Side-chain changes in a minibinder against an archaeal RelE/ParE family toxin

The target, a type II toxin-antitoxin system RelE/ParE family toxin from Archaea, posed a mixed chemical problem. Nonpolar side chains on its strands and an adjoining loop lay among lysines, arginine and glutamates, so a binder had to cover greasy surface while accommodating charges of both signs. The starting design was a 93-residue minibinder that met this site mainly with helices 1 and 3. All structures and binding outcomes here were computational predictions, and none was measured in an assay.

Target sequence: MPYEIIIPEKIQRIIDKKCDNHLKKRLYTKLLKLENAPQSYAKPLRVPLAGIWEIYFEKRWRVLFEINENEKMIIIVGFKHKDEMA

Starting binder sequence: QRIDPDEWRYRRFQRQLPEALREMRKMAGRFSPARVARATRIAAAAAGGVDFEFGEEDAADAGADDDDEDEFYYFVVALERFIEFGAFDYFLQ

Here is the predicted structure of the unmutated complex.
Amino acid sequence: MPYEIIIPEKIQRIIDKKCDNHLKKRLYTKLLKLENAPQSYAKPLRVPLAGIWEIYFEKRWRVLFEINENEKMIIIVGFKHKDEMA
Amino acid sequence: QRIDPDEWRYRRFQRQLPEALREMRKMAGRFSPARVARATRIAAAAAGGVDFEFGEEDAADAGADDDDEDEFYYFVVALERFIEFGAFDYFLQ
């Protein structure tokens, strides 16, 4: 059974603000790869971020998420541009 | 309420909090006080659902440190998580 991907409203607002329709389509296509095997495509982070996973998107963007295996749920918790956090 | 996605994320955060706090303090020691203050502003904005605008406050300061770009990025993300879950006061101590 595939994972349900949940994008909280605050993350969706960031996506809407930062991405045009073309970039959003590529983002959502990338996120769909997580539905069947999220751990195959993502990097696990270490302490102090243990339990968070990261995928790269469009060179400098990072998508952060947590996985609930019991509920088969992926919660997107961040959409970050690394140059904006330097 | 118990099926709220934030409930299980909070429980995971609480279980790792002592270890995470120790690591956060070690990471903070690698940055100047000005960098820590900047990281806190970025994290607080992100926790409130407001994105930090690139280059708005301190573009020159963003390039002044010798720190690994990835290390600062992960420190900011961790601070955001602490703020989100109400644990920032432990970090301030």

Each variant was built on and compared with the template, the best design up to that point. Changes were always in the binder, and target residues are identified as such.

(1) Q16→F and A20→F in helix 1 were combined with the loop change G49→Q. Q16 had hydrogen-bonded to the backbone of target A50, A20 had rested on target P48, and G49 had grazed target K10. The variant was predicted to impair binding. F20 still met target P48, but F16 and Q49 found no steady partner, and binder A78 lost target P48. Two added rings may have crowded this loop, although no change was isolated.

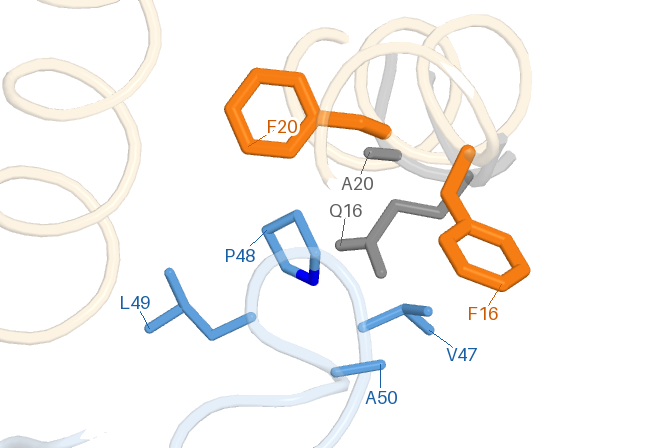
A20→F and Q16→F beside target V47, P48, L49 and A50, with old side chains in gray, new ones in orange and target residues in blue. The close-ups each come from a single predicted structure, whose polar contacts are dashed; only those that persist from model to model count as bonds in the text.

(2) I42→L in helix 2 accompanied A78→K and E80→K in helix 3. I42 had contacted target M85, A78 had sat against target P48 and L49, and E80 had formed a salt bridge with target K80. The predicted effect was strongly negative. No reliable binding arrangement emerged, so new contacts could not be assigned. Plausibly, one lysine was too long for a nonpolar spot and the other turned attraction into repulsion.

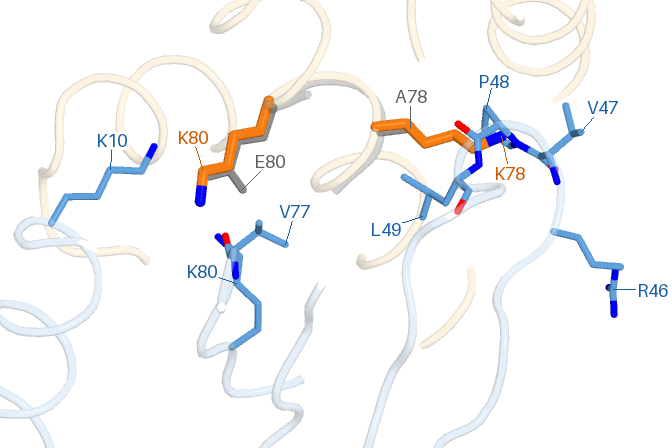
A78→K and E80→K, laid onto the earlier design's pose, near target K10, P48, L49 and K80.

(3) A78→R alone replaced the methyl group that lay against target P48 and L49. This variant underperformed by a wide margin in silico. R78 reached target V47 and L49 but not P48, and binder A20 also lost target P48. A long, charged side chain probably disturbed the close fit of both helices around the loop.

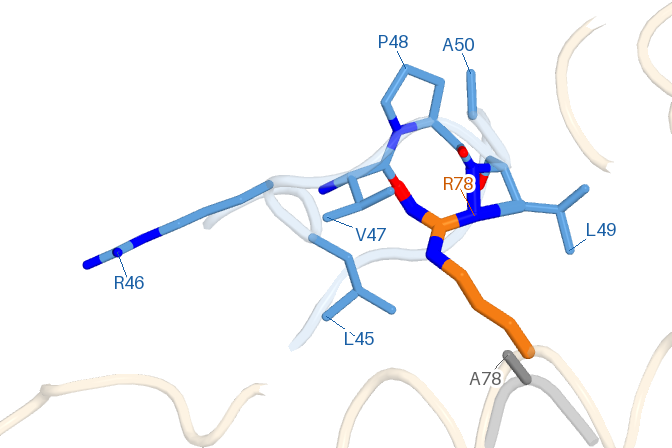
A78→R beside target V47, P48 and L49.

(4) E19→L and E23→Y in helix 1 were joined by the loop change F54→I. Both glutamates had touched target V47, E23 also P48, and F54 had lain against target E84. The set was predicted to be neutral. L19 and Y23 contacted target V47, and I54 stayed on target E84. More hydrophobic side chains in helix 1 apparently covered little that the glutamates had not.

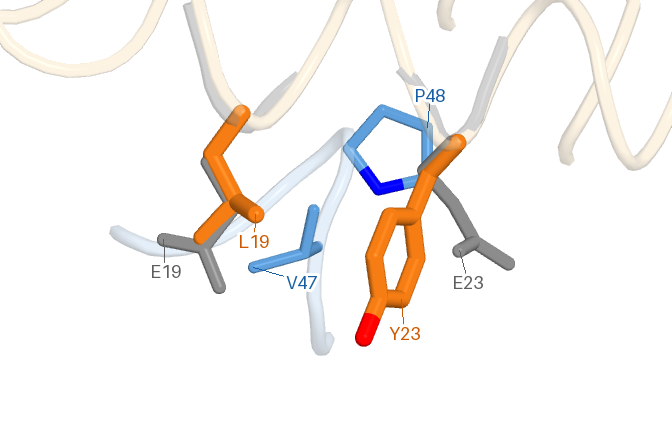
E23→Y and E19→L beside target V47 and P48.

(5) This variant carried E23→M, F72→V and R81→W. E23 had contacted target V47 and P48. In helix 3, F72 had covered target M85 and A86, while R81 had touched target I52 and paired with target E66. The variant was level with the template by the score. M23 kept both contacts, V72 only brushed target M85, and W81 spread over target L49, I52, L64 and V77. The indole's added packing may have offset the lost salt bridge and phenyl ring.

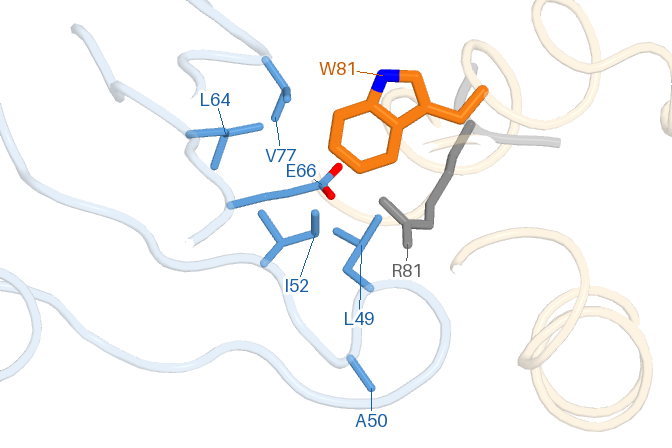
R81→W among target L49, I52, L64, E66 and V77.

(6) G49→D added a carboxylate to a loop position that had made only marginal contact with target K10. It was predicted to leave binding essentially unchanged. D49 formed a salt bridge with target R13, but such a pair on an exposed loop probably gained little over contact with water.

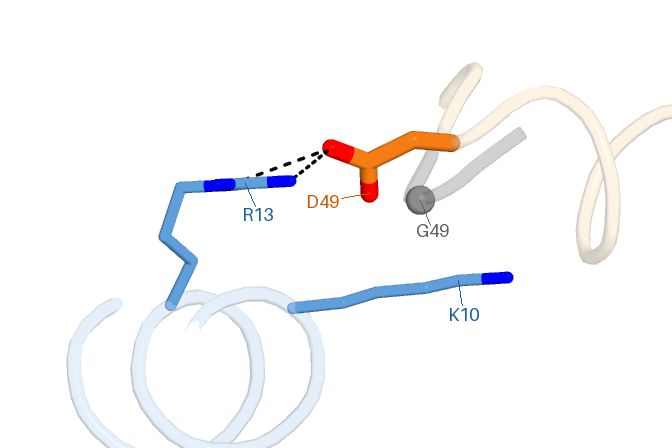
G49→D near target K10 and R13.

(7) E23→F came with two loop changes, D51→N and A62→V. E23 had lain on target V47 and P48, D51 had paired with target K18, and A62 had lacked a steady partner. The predicted effect was negligible. F23 retained target V47, N51 only skimmed target I14 and K18, and V62 reached target A86. The lost salt bridge seemed dispensable, unless the other changes compensated.

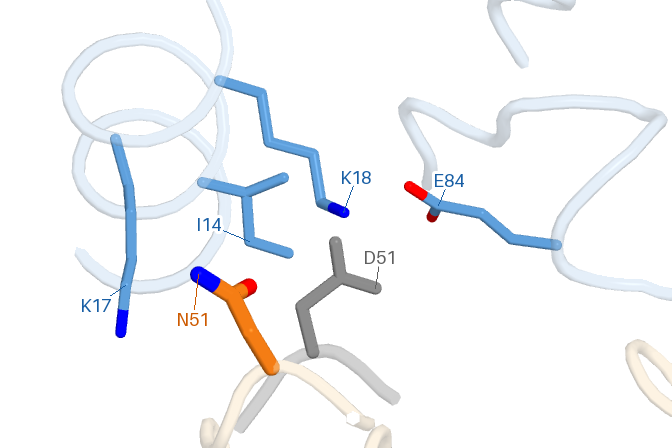
D51→N near target I14, K17, K18 and E84.

(8) E23→K reversed the charge of a side chain resting on target V47 and P48. The reversal was predicted to be neutral. K23 kept both contacts, suggesting that they relied on the aliphatic stem that glutamate and lysine share.

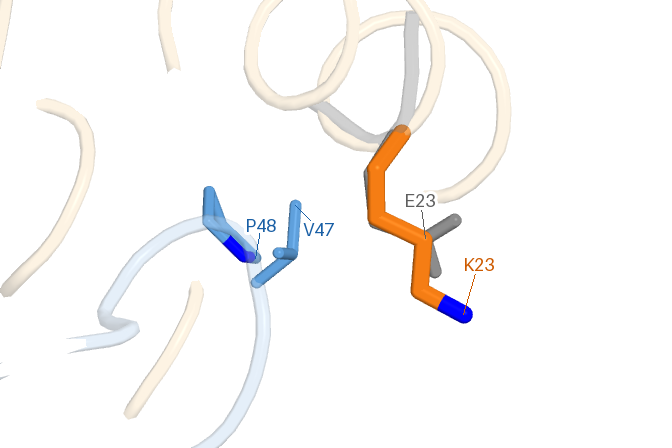
E23→K beside target V47 and P48.

(9) Y74→F removed a hydroxyl from helix 3. The tyrosine had hydrogen-bonded to target K43 and E54 and packed against target L45, L49 and E54. The variant performed like the template in silico. F74 gave up the hydrogen bonds and lay along target R46, V47, P48 and L49, where the new packing may have repaid the loss.

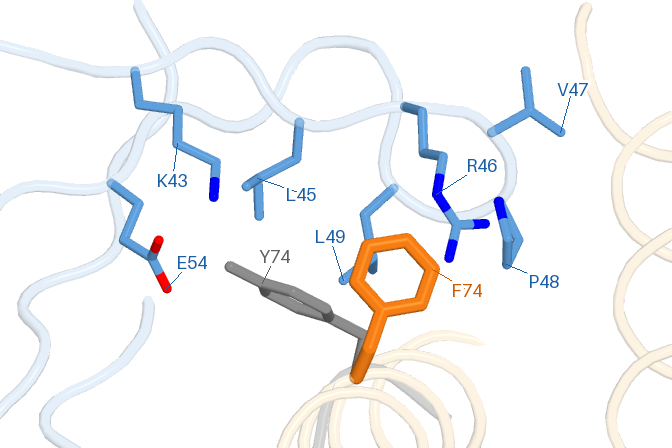
Y74→F near target K43, E54 and the L45 to L49 loop.

(10) A20→K lengthened a helix 1 side chain that had touched target P48. No appreciable effect on binding was predicted. K20 remained on that proline, while binder Q16 lost target A50 and binder R12 lost its hydrogen bond to target I67. The position evidently had room for a flexible chain, and neither lost interaction appeared essential.

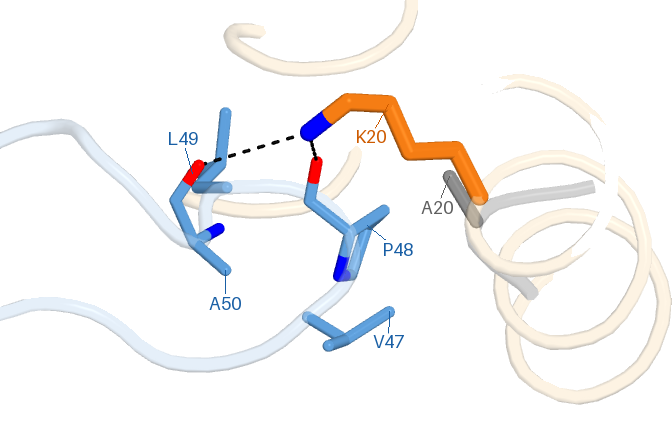
A20→K beside target V47, P48, L49 and A50.

(11) R9→Q altered a helix 1 residue that had paired with target E66 and lain across target I75 and V77. The change was neutral by the score, although Q9 hardly reached those three residues. Binder R12 and R81 still paired with target E66, which may have made a third arginine redundant.

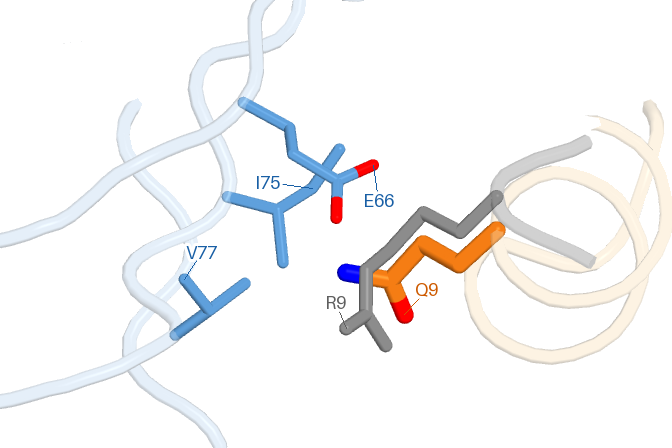
R9→Q near target E66, I75 and V77.

(12) D70→E added one methylene to a helix 3 carboxylate that had paired with target K82. The change was predicted to be beneficial, and the variant became the template. E70 formed a salt bridge with target R62 instead, despite approaching the like charge of target E54. The extra reach probably allowed a better-placed ion pair beside the surface covered by binder Y73 and Y74.

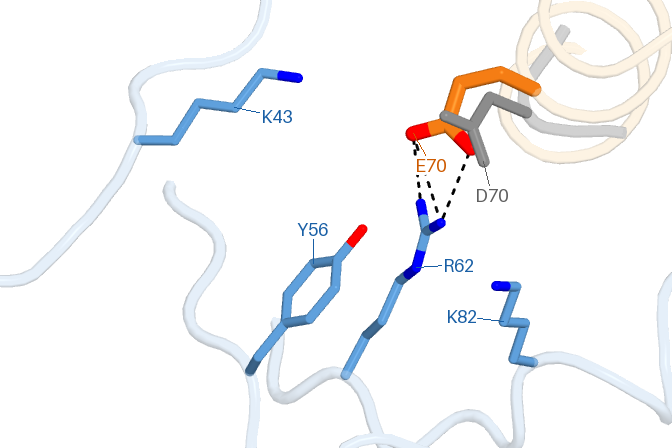
D70→E near target K43, Y56, R62 and K82.

(13) R12→I, A20→L and D51→Q were introduced together. R12, in helix 1, had hydrogen-bonded to the backbone of target G51 and I67 and paired with target E66. A20 had touched target P48, and D51 had paired with target K17 and K18. The combination was predicted to be highly deleterious. I12 made no steady contact, L20 stayed on target P48, Q51 barely reached the target, and binder R81 lost its bridge to target E66. Since other changes at positions 20 and 51 had been tolerated, loss of the R12 polar network was the likeliest cause, though it was not isolated.

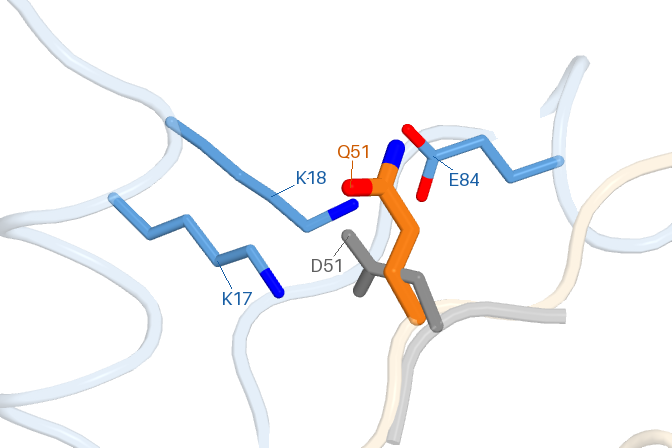
D51→Q near target K17, K18 and E84.

(14) R81→F replaced the arginine that had touched target I52 and paired with target E66. The variant was inferior by the score. F81 contacted target L49, I52 and V77 but, unlike the tryptophan in variant 5, missed target L64. The smaller ring perhaps buried too little to make up for the salt bridge, although the tryptophan had been tested only alongside other changes.

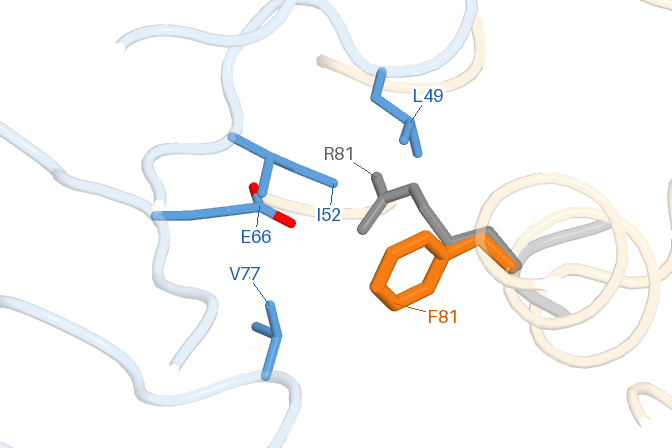
R81→F among target L49, I52, E66 and V77.

(15) Y73→L, A78→R and E80→Q all fell in helix 3. Y73 had hydrogen-bonded to target E54 and packed against target R62, K80 and M85. A78 had contacted target P48 and L49, and E80 had bridged target K10 and K80. The variant was predicted to impair binding severely, and the complex could not be modelled with confidence. A78→R had been very unfavorable alone in variant 3, so the cost of the other two changes remained unknown.

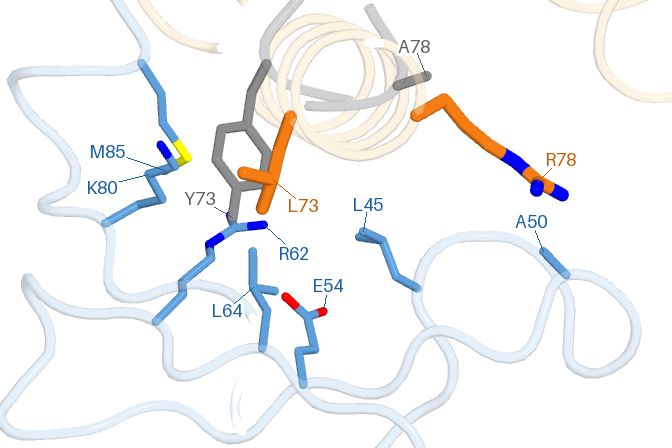
Y73→L and A78→R near target L45, E54, R62, L64, K80 and M85.

(16) W8→L, A46→G and E80→D each made a side chain smaller. W8, in helix 1, had covered target E66, I67, N68 and I75. The backbone of A46, in helix 2, had hydrogen-bonded to target K10, and E80 had paired with target K10 and K80. The predicted effect was markedly negative. L8 touched only target N68 and E71, G46 had no steady contact, and D80 kept only target K80. Reduced coverage of the strands, release of target K10 and a glycine-loosened helix could each have contributed.

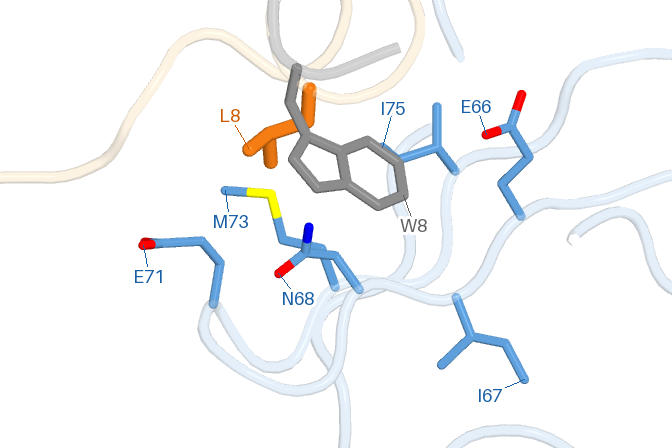
W8→L near target E66, I67, N68, E71 and I75.

(17) Q1→R, A20→K and Y74→A were combined. The N-terminal Q1 had grazed target E71, A20 had touched target P48, and Y74 had engaged target K43, L45, L49 and E54. The variant underperformed in silico. R1 found no steady partner, K20 hydrogen-bonded to the backbone of target P48 and A50, and A74 scarcely touched target L49. Binder Y73 also lost its hydrogen bond to target E54. Because A20→K and Y74→F had each been neutral, removal of the ring was the probable cause.

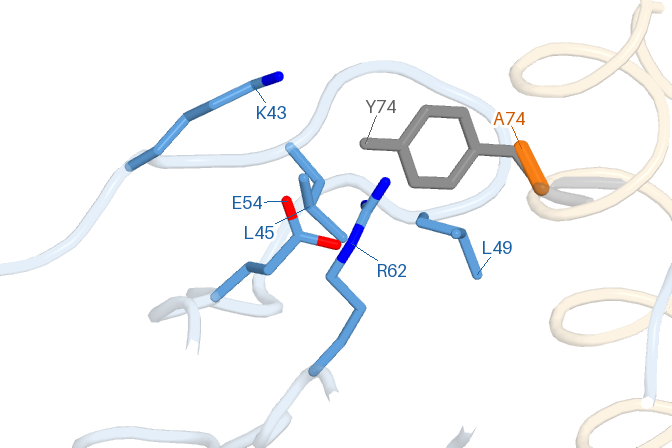
Y74→A near target K43, L45, L49, E54 and R62.

(18) W8→F and M24→I in helix 1 were paired with G49→D. W8 had lain on target E66, I67, N68 and I75, M24 had contacted target P48, and G49 had no steady partner in this template. The variant was predicted to improve binding and became the template. F8 held target I67, N68 and I75, unlike the earlier leucine, which suggested that a flat ring suited this surface. I24 only brushed target P48, D49 made no steady contact, and binder Q16 regained its packing against target A50. These contacts did not clearly explain the gain, and no single change could be credited.

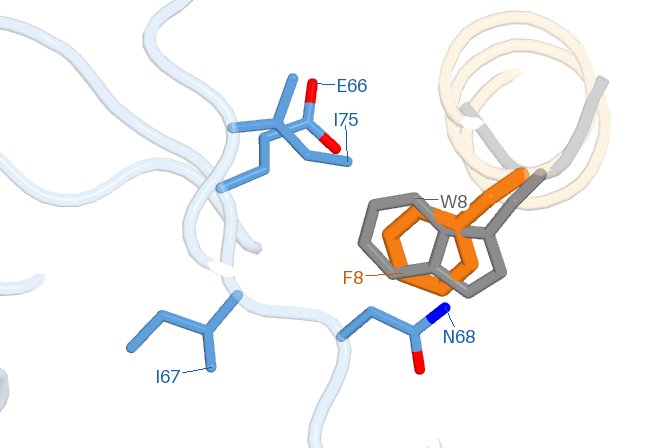
W8→F near target E66, I67, N68 and I75.

The best design overall was variant 18, which carried W8→F, M24→I, G49→D and D70→E. It was superior to the starting design by the score, and its interface was modelled with confidence.

Final binder sequence: QRIDPDEFRYRRFQRQLPEALREIRKMAGRFSPARVARATRIAAAAAGDVDFEFGEEDAADAGADDDDEEEFYYFVVALERFIEFGAFDYFLQ

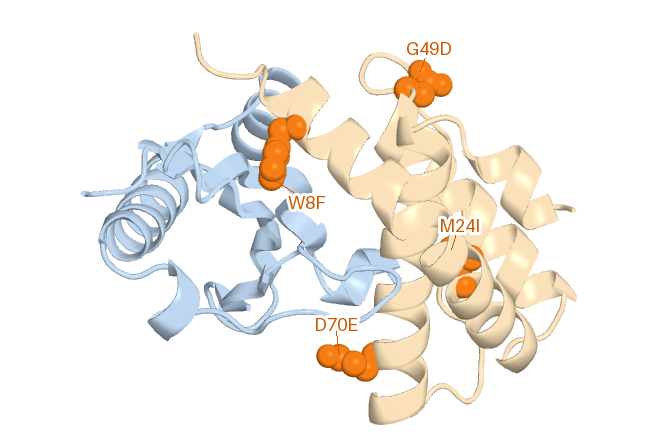
The whole final complex, with the target in pale blue, the binder in pale orange and side chains that differ from the start as orange spheres.

Overall, the predictions favored an interface carried by helices 1 and 3. In helix 3 they favored a small residue at binder position 78 against target P48 and L49, a glutamate at 70 reaching target R62, and an aromatic ring at 74, with or without its hydroxyl. At 81, arginine paired with target E66 was preferred to phenylalanine, while tryptophan was tolerated in combination. In helix 1, the evidence from combined changes pointed to an aromatic residue at 8 over target I67, N68 and I75, and an arginine at 12 for target E66 and the nearby backbone. Binder Y73 and E80, both facing target K80, appeared worth keeping but were never changed alone. Positions 9, 19 and 23 accepted the substitutions tried, and extra hydrophobicity at 19 and 23 brought no predicted gain. The predictions argued most clearly against a long, basic side chain at 78, and less directly against removing the rings at 8 and 74, the arginine at 12 or the glutamate at 80.